Biochemist: The surface our nanobody covers is a stretch of beta strand and its flanking helices on an IS200/IS605 family transposase from an unclassified Prevotella.

The target sequence is: MSKVFALYHIVFATSRRQPSLHGIDRQSFHRVIVNIAGEKNSKVFCINSVDDHLHLLVNLSATVSLSAFMNAIKAKSSSWVKHHSNSKTFTSWCSGYYACTVSPSMMKKSIAYIESQQEHHQRMNFDNEMRRIFEKLGLEYHPDELT

The starting nanobody is: QVQLVESGGGLVQAGGSLRLSCAASGRTISDYTMGWFRQAPGKEREIVGAINSLMGITYYADSVRGRVTISRDYAQNTVYLQMNSLKPEDTAVYYCAADGNYLIGKSYGPGFVDYWGQGTQVTVSS

Folding the sequences together gives this model.
């Protein structure tokens, strides 16, 4: 059996970054997303969300494309938020997403970062967070790519 | 399916040590994040710690950090919780847990657990 580690840190946001996840049952929401990932033979190591975006750390199945995985995650979780959560304002996710591979040696740091999102967003918004992520990677951040 | 059986609970004096065992059958522990939870009377079940089988990453709750260690024996398909410097506040029923989505850290709560053991009582006397 092949040993494949395709670890991704994934971030995606609500349409126009509206805080439309406010007041939902976070545990149920996260469980839904983890279950969708399992249907795509992928394993979620860490998940956290705030009112306008979500972070995942996932080992993507070698048999599933990132685009197919993200389509399933967004489509099915959007349906759940609209019909089974108590959100009154959610309409859709943004069409884009951030995804970057994570080396196995960096997993503990990535998990710690993802788990600190509530504390993070007391101090900075989504755009500032993404600018810092891209800066650490040595990449240019263009806000329109994630809207 | 995996079946989990805890053992090693009992009465221990404050400052003492105890090692709990969780024997798994039906599936290998390598398929799961294995965790230990505890529940004191009148309180919610809370995580003590977990180990991700794929990467060997461990997590320990702040209330026990530095005093507990989770380890595995794949040949015996068993997970251990070594507890040192025990306090009366550690008195609880301890549960072994298995989750098939390799979750670790704060995100690994009781709502994600797929399989529970029956529990073993730990009582720490002052």
């Amino acid at each position: 059996m092949s040993k494949v580690f395709a670890l991704y840190h994934i971030v995606f946001a609500t349409s126009r970054r509206q805080p439309s996840l406010h007041g939902i049952d976070r545990q149920s929401f996260h469980r839904v997303i983890v279950n969708i990932a399992g249907e795509k033979n992928s394993k979620v190591f860490c998940i956290n969300s705030v009112d306008d975006h979500l972070h995942l750390l996932v080992n993507l199945s070698a048999t599933v494309s990132l685009s197919a995985f993200m389509n399933a995650i967004k489509a099915k979780s959007s349906s759940w938020v609209k019909h089974h959560s108590n959100s009154k304002t959610f309409t859709s996710w943004c069409s884009g997403y951030y995804a970057c591979t994570v080396s196995p040696s960096m997993m503990k740091k990535s998990i710690a970062y993802i788990e600190s999102q509530q504390e993070h967003h007391q101090r900075m918004n989504f755009d500032n967070e993404m600018r810092r992520i891209f800066e650490k990677l040595g990449l240019e951040y263009h806000p329109d790519e994630l809207t | 399916q995996v079946q989990l059986v805890e053992s090693g609970g009992g009465l221990v004096q404050a400052g003492g040590s105890l090692r709990l065992s969780c024997a798994a059958s039906g599936r290998t522990i390598s398929d799961y994040t294995m965790g230990w939870f505890r529940q004191a009377p009148g309180k919610e079940r809370e995580i003590v710690g977990a180990i991700n089988s794929l990467m060997g990453i461990t997590y320990y709750a702040d209330s026990v950090r530095g005093r507990v260690t989770i380890s595995r024996d794949y040949a015996q398909n068993t997970v251990y919780l070594q507890m040192n410097s025990l306090k009366p506040e550690d008195t609880a029923v301890y549960y072994c847990a298995a989750d098939g989505n390799y979750l670790i850290g704060k995100s690994y709560g009781p709502g994600f657990v797929d399989y529970w053991g029956q529990g073993t009582q730990v009582t720490v006397s002052s």

How do they meet?

Structural biologist: Every structure and binding outcome here is computed, not measured. Numbering runs sequentially along each chain, without an antibody scheme. The binder's CDR2 loop covers target Phe5, Phe45, Met107 and Lys108. CDR3 follows the target strand from Lys43 to Phe45 and reaches helices at Arg31 and Glu115.

Biochemist: What happens to the binder with tryptophan in place of both Asn101 and Leu103, and tyrosine in place of Gly111?

Structural biologist: It is predicted to bind worse. The original residues touch target Val34, Val44 and Arg31, respectively. The variant has no reliable pose, so crowding by three large rings is only a guess.

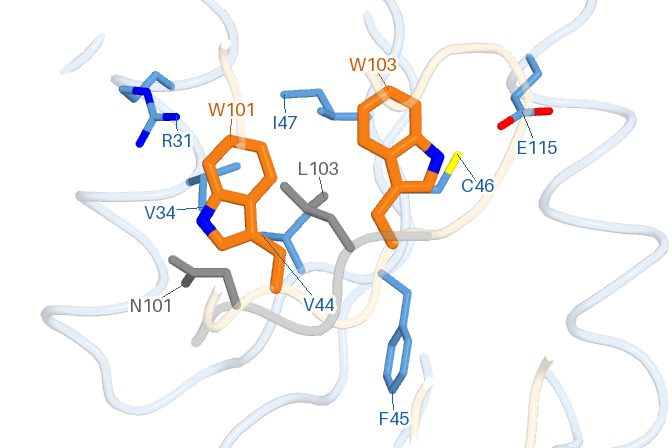
Tryptophans at 101 and 103 near target Val34 and Val44, with old side chains gray, new ones orange and target residues blue. Only one of the repeated predictions is pictured each time, with dashes for its possible hydrogen bonds; the text counts only contacts that most of the models share.

Biochemist: And leucine in place of both Lys106 and Phe112?

Structural biologist: Predicted affinity decreases. Lys106 contacts target Glu115, while Phe112 rests against target His30, Arg31 and Val34. The new placement is uncertain, and neither mutation can be blamed alone.

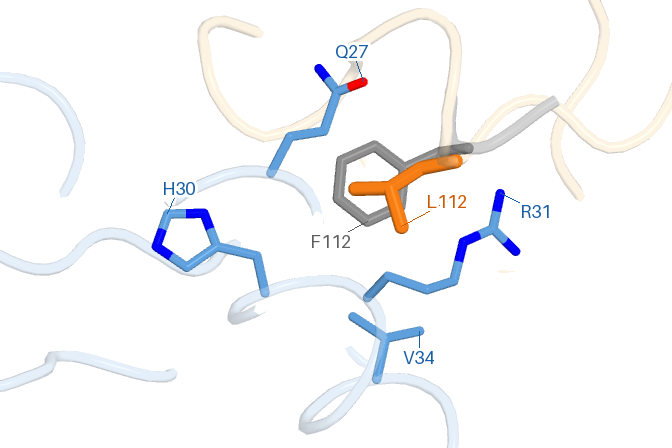
Leucine in place of Phe112, near target His30, Arg31 and Val34.

Biochemist: Aspartate in place of Asn101, with arginine in place of Gly105?

Structural biologist: The pair is predicted to be harmful. Asn101 lies against target Val34, and Gly105 grazes target Glu115. A charge beside valine may be costly, but no dependable pose supports that.

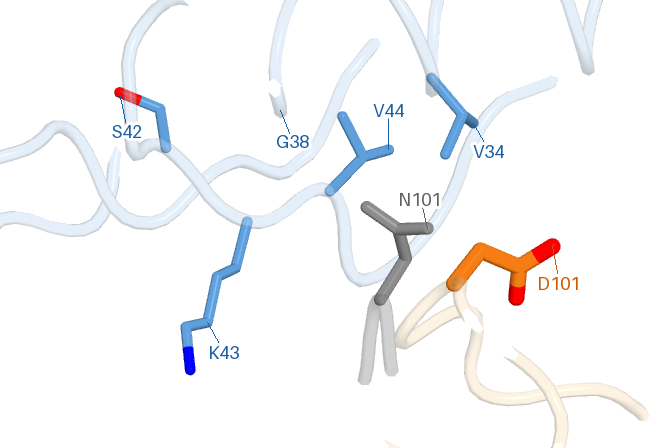
Aspartate in place of Asn101, near target Val34 and Val44.

Biochemist: What about asparagine in place of Gly105 and tyrosine in place of Lys106?

Structural biologist: That is expected to reduce affinity. Both positions border target Glu115. The loop may need glycine's flexibility, though the new contacts are unresolved.

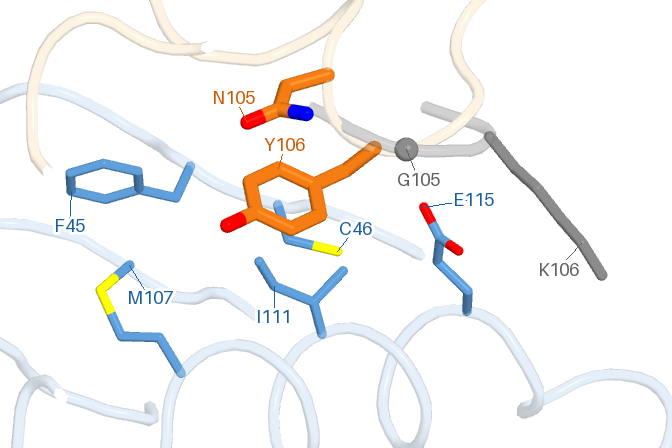
Asn105 and Tyr106 overlaid on the earlier pose, near target Ile111 and Glu115.

Biochemist: Glutamate in place of Ile57, arginine in place of Gly111 and leucine in place of Phe112?

Structural biologist: Predicted affinity increases, and this becomes the best design so far. Glu57 trades packing against target Met107 and Lys108 for a salt bridge to that lysine. Arg111 keeps glycine's backbone hydrogen bond to target Arg31, adding a salt bridge to Asp25, a hydrogen bond to Ser28 and contact with Gln27. Leu112 loses target His30 but gains a backbone bond to Arg31. The added polar contacts may help, but credit belongs to the trio.

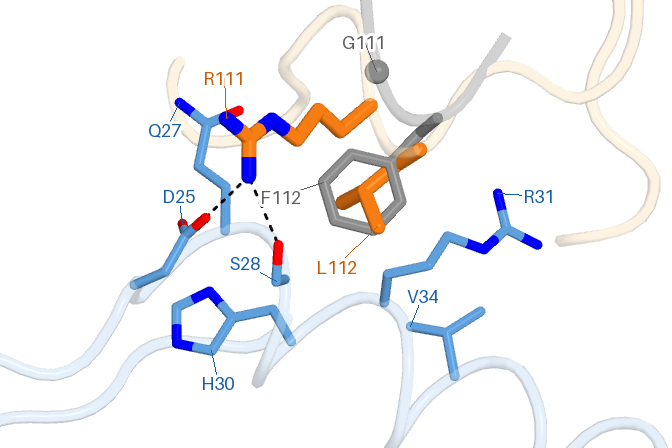
Arg111 and Leu112 near target Asp25, Ser28 and Arg31.

Biochemist: From there, serine in place of Tyr102 and aspartate in place of Leu103?

Structural biologist: The variant is predicted to bind far worse. The originals cover target Lys43 to Phe45 and pair with Val44's backbone. No convincing pose emerges, plausibly because small polar groups cannot replace that hydrophobic cover.

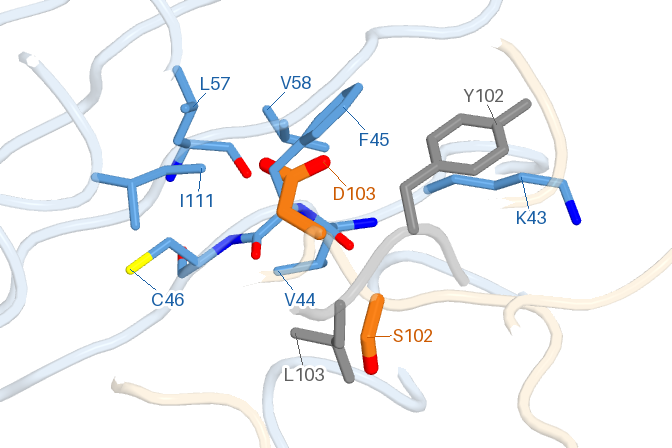
Ser102 and Asp103 overlaid on the earlier pose, near target Lys43, Val44 and Phe45.

Biochemist: Isoleucine in place of Leu54, with phenylalanine in place of Leu112?

Structural biologist: Predicted affinity decreases sharply. Leu54 touches target Phe5 and Phe45, and Leu112 touches target Arg31 and Val34. Without a trustworthy new pose, contacts cannot explain the drop.

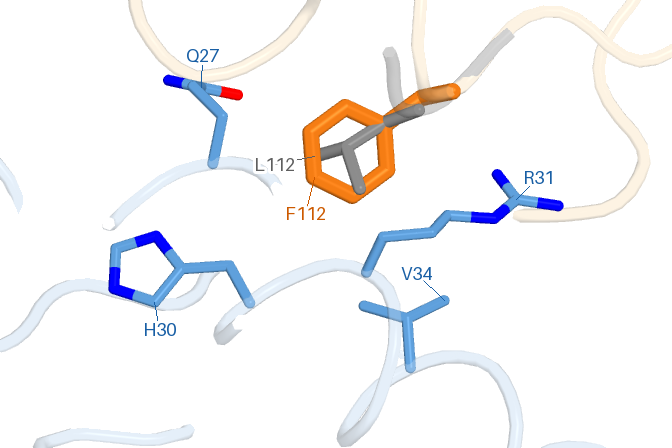
Phenylalanine in place of Leu112, near target Arg31 and Val34.

Biochemist: Arginine in place of Tyr102 and asparagine in place of Ser107?

Structural biologist: This round is predicted to be very harmful. Tyr102 lies against target Lys43 and Phe45, and Ser107's backbone bonds to target Glu115. The variant cannot be placed reliably, but both rounds replacing the tyrosine suggest its ring matters.

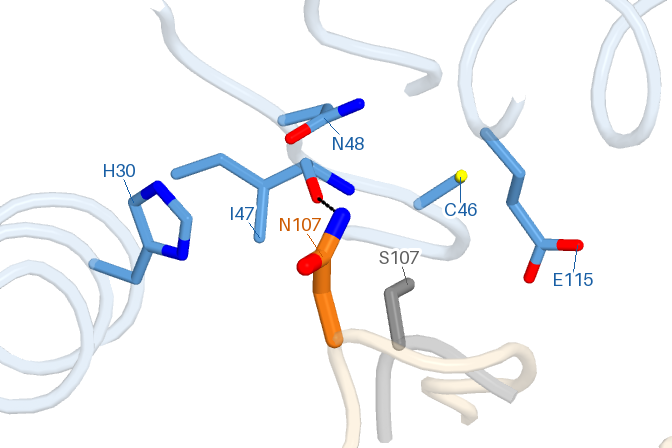
Asparagine in place of Ser107, near target Ile47 and Glu115.

Biochemist: Leucine in place of Glu57 and valine in place of Gly100?

Structural biologist: They are expected to enhance affinity, and both carry forward. Leu57 leans on target Lys108 instead of forming a salt bridge, and Val100 preserves the backbone bond to target Lys43. Binder Ile104 and Ser107 gain bonds to the target backbone at Phe45 and Ile47, perhaps reflecting a better-seated loop.

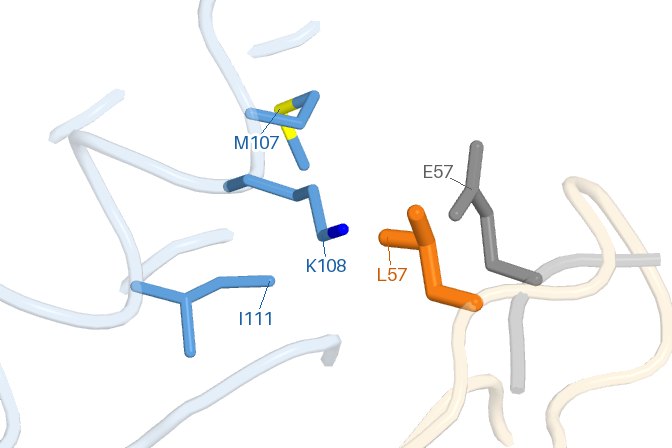
Leucine in place of Glu57, near target Met107 and Lys108.

Biochemist: What does asparagine in place of Asp99 do?

Structural biologist: It is predicted to be helpful, and it stays. Neither residue contacts the target steadily, though binder Ser107 regains a backbone bond to target Glu115 lost in the previous round. Removing the charge may act indirectly, through loop shape.

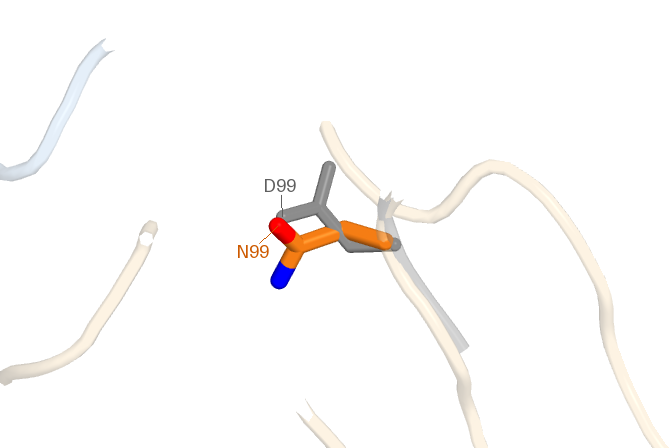
Asparagine in place of Asp99, with no target residue close enough to draw.

Biochemist: Isoleucine in place of Asn52 and serine in place of Leu54?

Structural biologist: This is predicted to bind better, becoming the best design so far. Ile52 settles against target Phe45, which asparagine only brushes, while Ser54 gives up leucine's contacts with Phe5 and Phe45. Position 52 may be the better place to cover that ring, though the mutations are not separated.

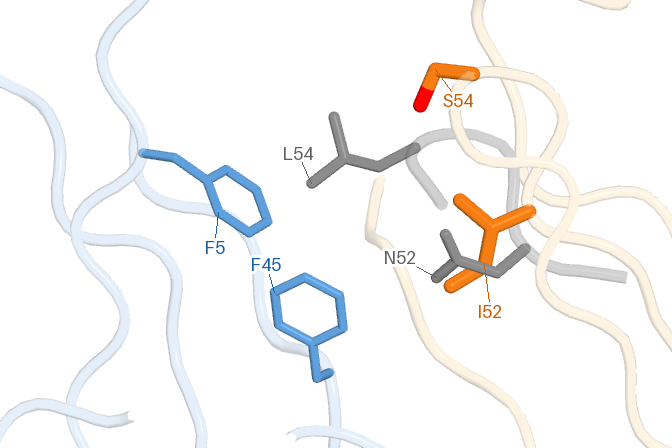
Ile52 and Ser54 with target Phe5 and Phe45.

Biochemist: Serine in place of Asn101, with phenylalanine in place of Leu112?

Structural biologist: That is expected to reduce affinity greatly. Serine loses asparagine's hydrogen bond to the target's Val44 backbone, perhaps being too short, and binder Ser107 lets go of target Glu115. Phe112 keeps leucine's contacts, although both rounds restoring it fare badly.

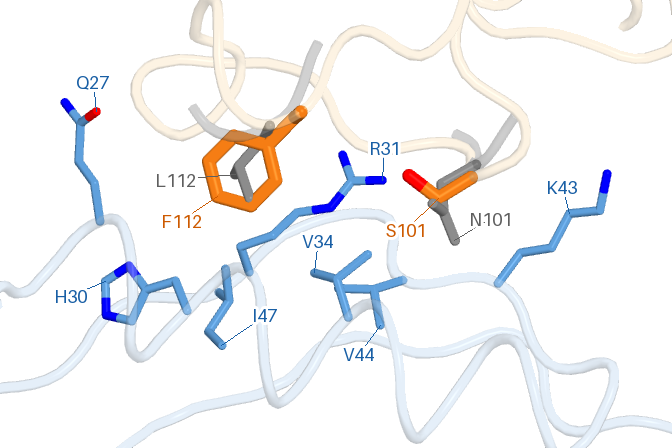
Ser101 and Phe112 near target Arg31, Val34 and Val44.

Biochemist: Isoleucine in place of Leu57?

Structural biologist: Predicted affinity is about unchanged, so leucine stays. Isoleucine retains target Lys108 and adds Met107, but the extra contact brings no clear benefit.

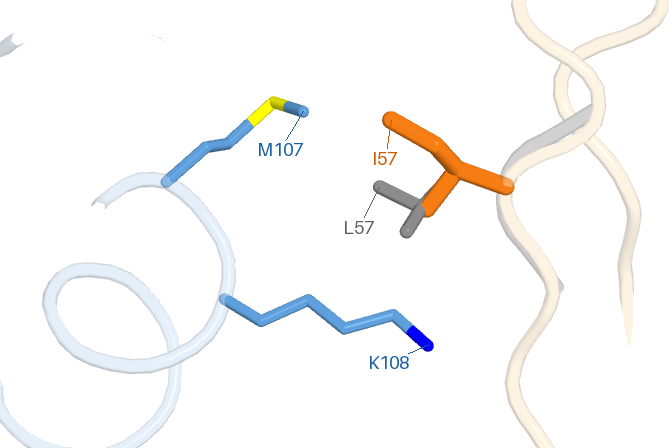
Isoleucine in place of Leu57, near target Met107 and Lys108.

Biochemist: Leucine in place of Ile52, and isoleucine in place of both Val100 and Leu103?

Structural biologist: Together they are predicted to be harmful. Position 52 still meets target Phe45, and 100 still bonds to Lys43, but 103 shifts its packing from target Val44 to Val34. Binder Tyr102 loses its backbone bond to Val44, suggesting that shape changes disturb the strand pairing.

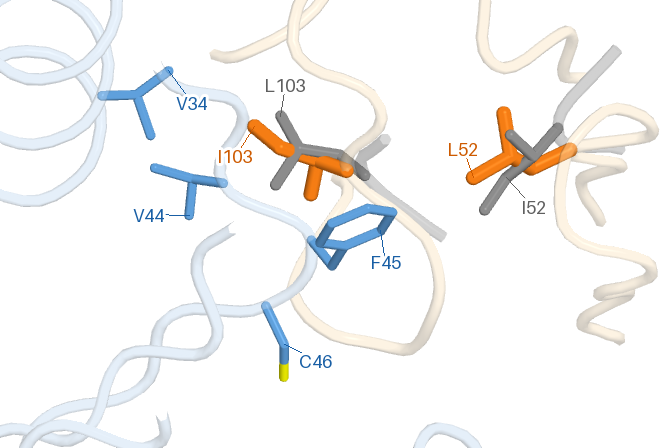
Leu52 and Ile103 near target Val34, Val44 and Phe45.

Biochemist: Lysine in place of Ile52, isoleucine in place of Val100 and proline in place of Gly109?

Structural biologist: Predicted affinity decreases steeply. Lys52 still touches target Phe45, and Pro109, like glycine, only skims target Gln27. However, binder positions 100 to 102 lose hydrogen bonds to target Lys43 and Val44, which may account for the decline.

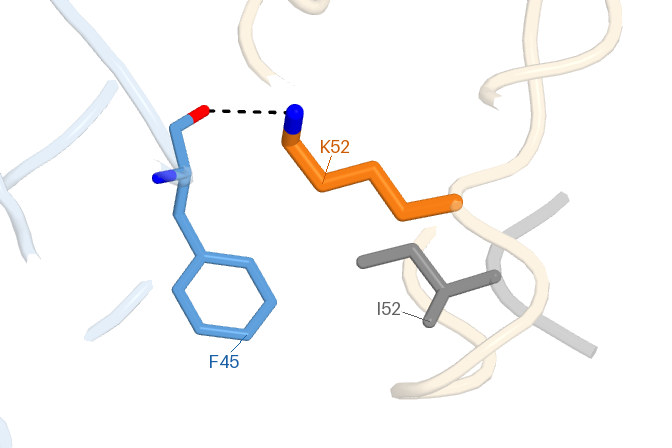
Lysine in place of Ile52, beside target Phe45.

Biochemist: Arginine in place of Ser107 and serine in place of Arg111?

Structural biologist: The exchange is predicted to be harmless but no better, and is not kept. Arg107 stays in contact with target Glu115 and adds Asn48, Gln118 and a salt bridge to Glu119. Ser111 forfeits the bonds to target Asp25 and Ser28, so gains and losses may cancel.

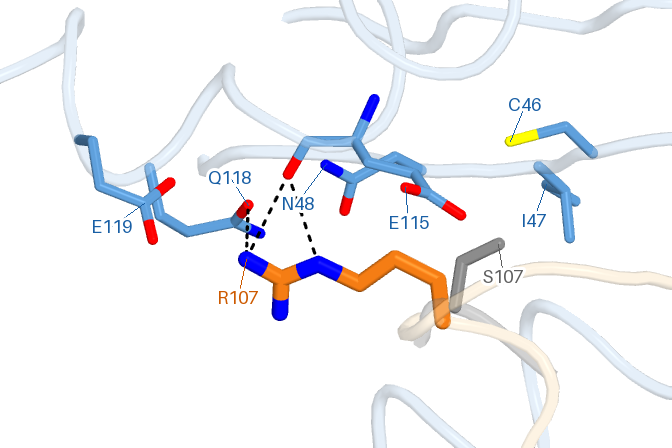
Arginine in place of Ser107, near target Glu115, Gln118 and Glu119.

Biochemist: Tyrosine in place of Leu103?

Structural biologist: With this single mutation, the design is predicted to bind far worse. Tyrosine touches target Val34 and Val44 but lacks leucine's backbone bond to Val44, and binder Leu112 loses target His30. The larger ring probably wedges the loop away from the strand.

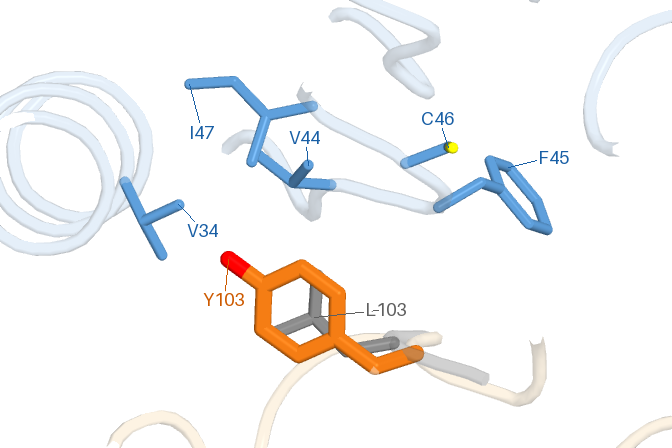
Tyrosine in place of Leu103, near target Val34 and Val44.

Biochemist: And tyrosine in place of Leu103 together with leucine in place of Ile104?

Structural biologist: Again, predicted affinity decreases greatly. Leu103 pairs with target Val44, while Ile104 only lightly meets target Phe45, Ile111 and Glu115. The new pose is unresolved, but tyrosine alone could explain the result.

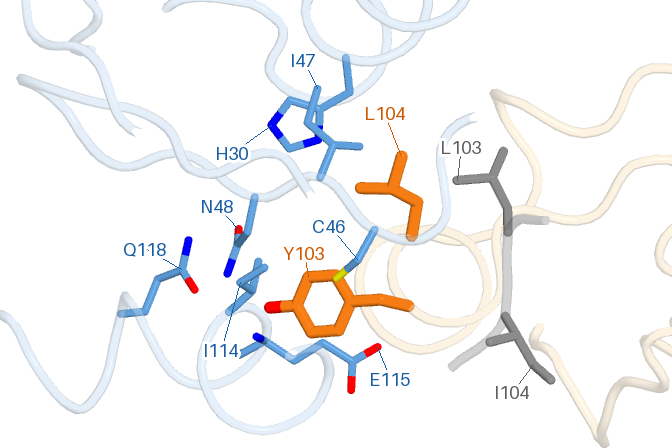
Tyr103 and Leu104 overlaid on the earlier pose, near target Cys46, Ile47 and Glu115.

Biochemist: Which design is best overall?

Structural biologist: The one carrying Ile52, Ser54, Leu57, Asn99, Val100, Arg111 and Leu112. It is predicted to bind far better than the start, with a confidently modelled interface.

Its sequence is: QVQLVESGGGLVQAGGSLRLSCAASGRTISDYTMGWFRQAPGKEREIVGAIISSMGLTYYADSVRGRVTISRDYAQNTVYLQMNSLKPEDTAVYYCAANVNYLIGKSYGPRLVDYWGQGTQVTVSS

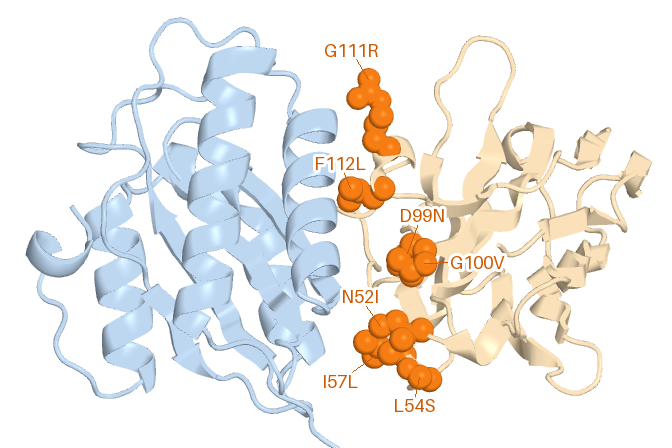
The final complex, with the target pale blue, the binder pale orange and side chains that differ from the start as orange spheres.

Biochemist: So what does this target want from a binder?

Structural biologist: The predictions favor a CDR3 whose positions 100 to 103 hydrogen-bond along target Lys43 and Val44, with valine at 100, asparagine at 101, tyrosine's ring at 102 and leucine at 103. Just off the interface, neutral asparagine is preferred to aspartate at 99.

Around that core, they favor hydrophobic side chains at binder 52 and 55 over target Phe45, leucine or isoleucine at 57 against target Lys108, and leucine at 112 against target Arg31 and Val34. Polar contacts complete the rim: binder Lys106 and Ser107 meet target Glu115, binder Asp114 pairs with target Arg31, and an arginine reaches target Asp25 from 111 or, about equally well, Glu119 from 107.

The clearest thing to avoid is tyrosine at 103. Combined mutations also argue against replacing Asn101, Tyr102, Gly105 or Lys106, putting isoleucine at 100, or restoring phenylalanine at 112. Added bulk is disfavored when it costs hydrogen bonds to the strand.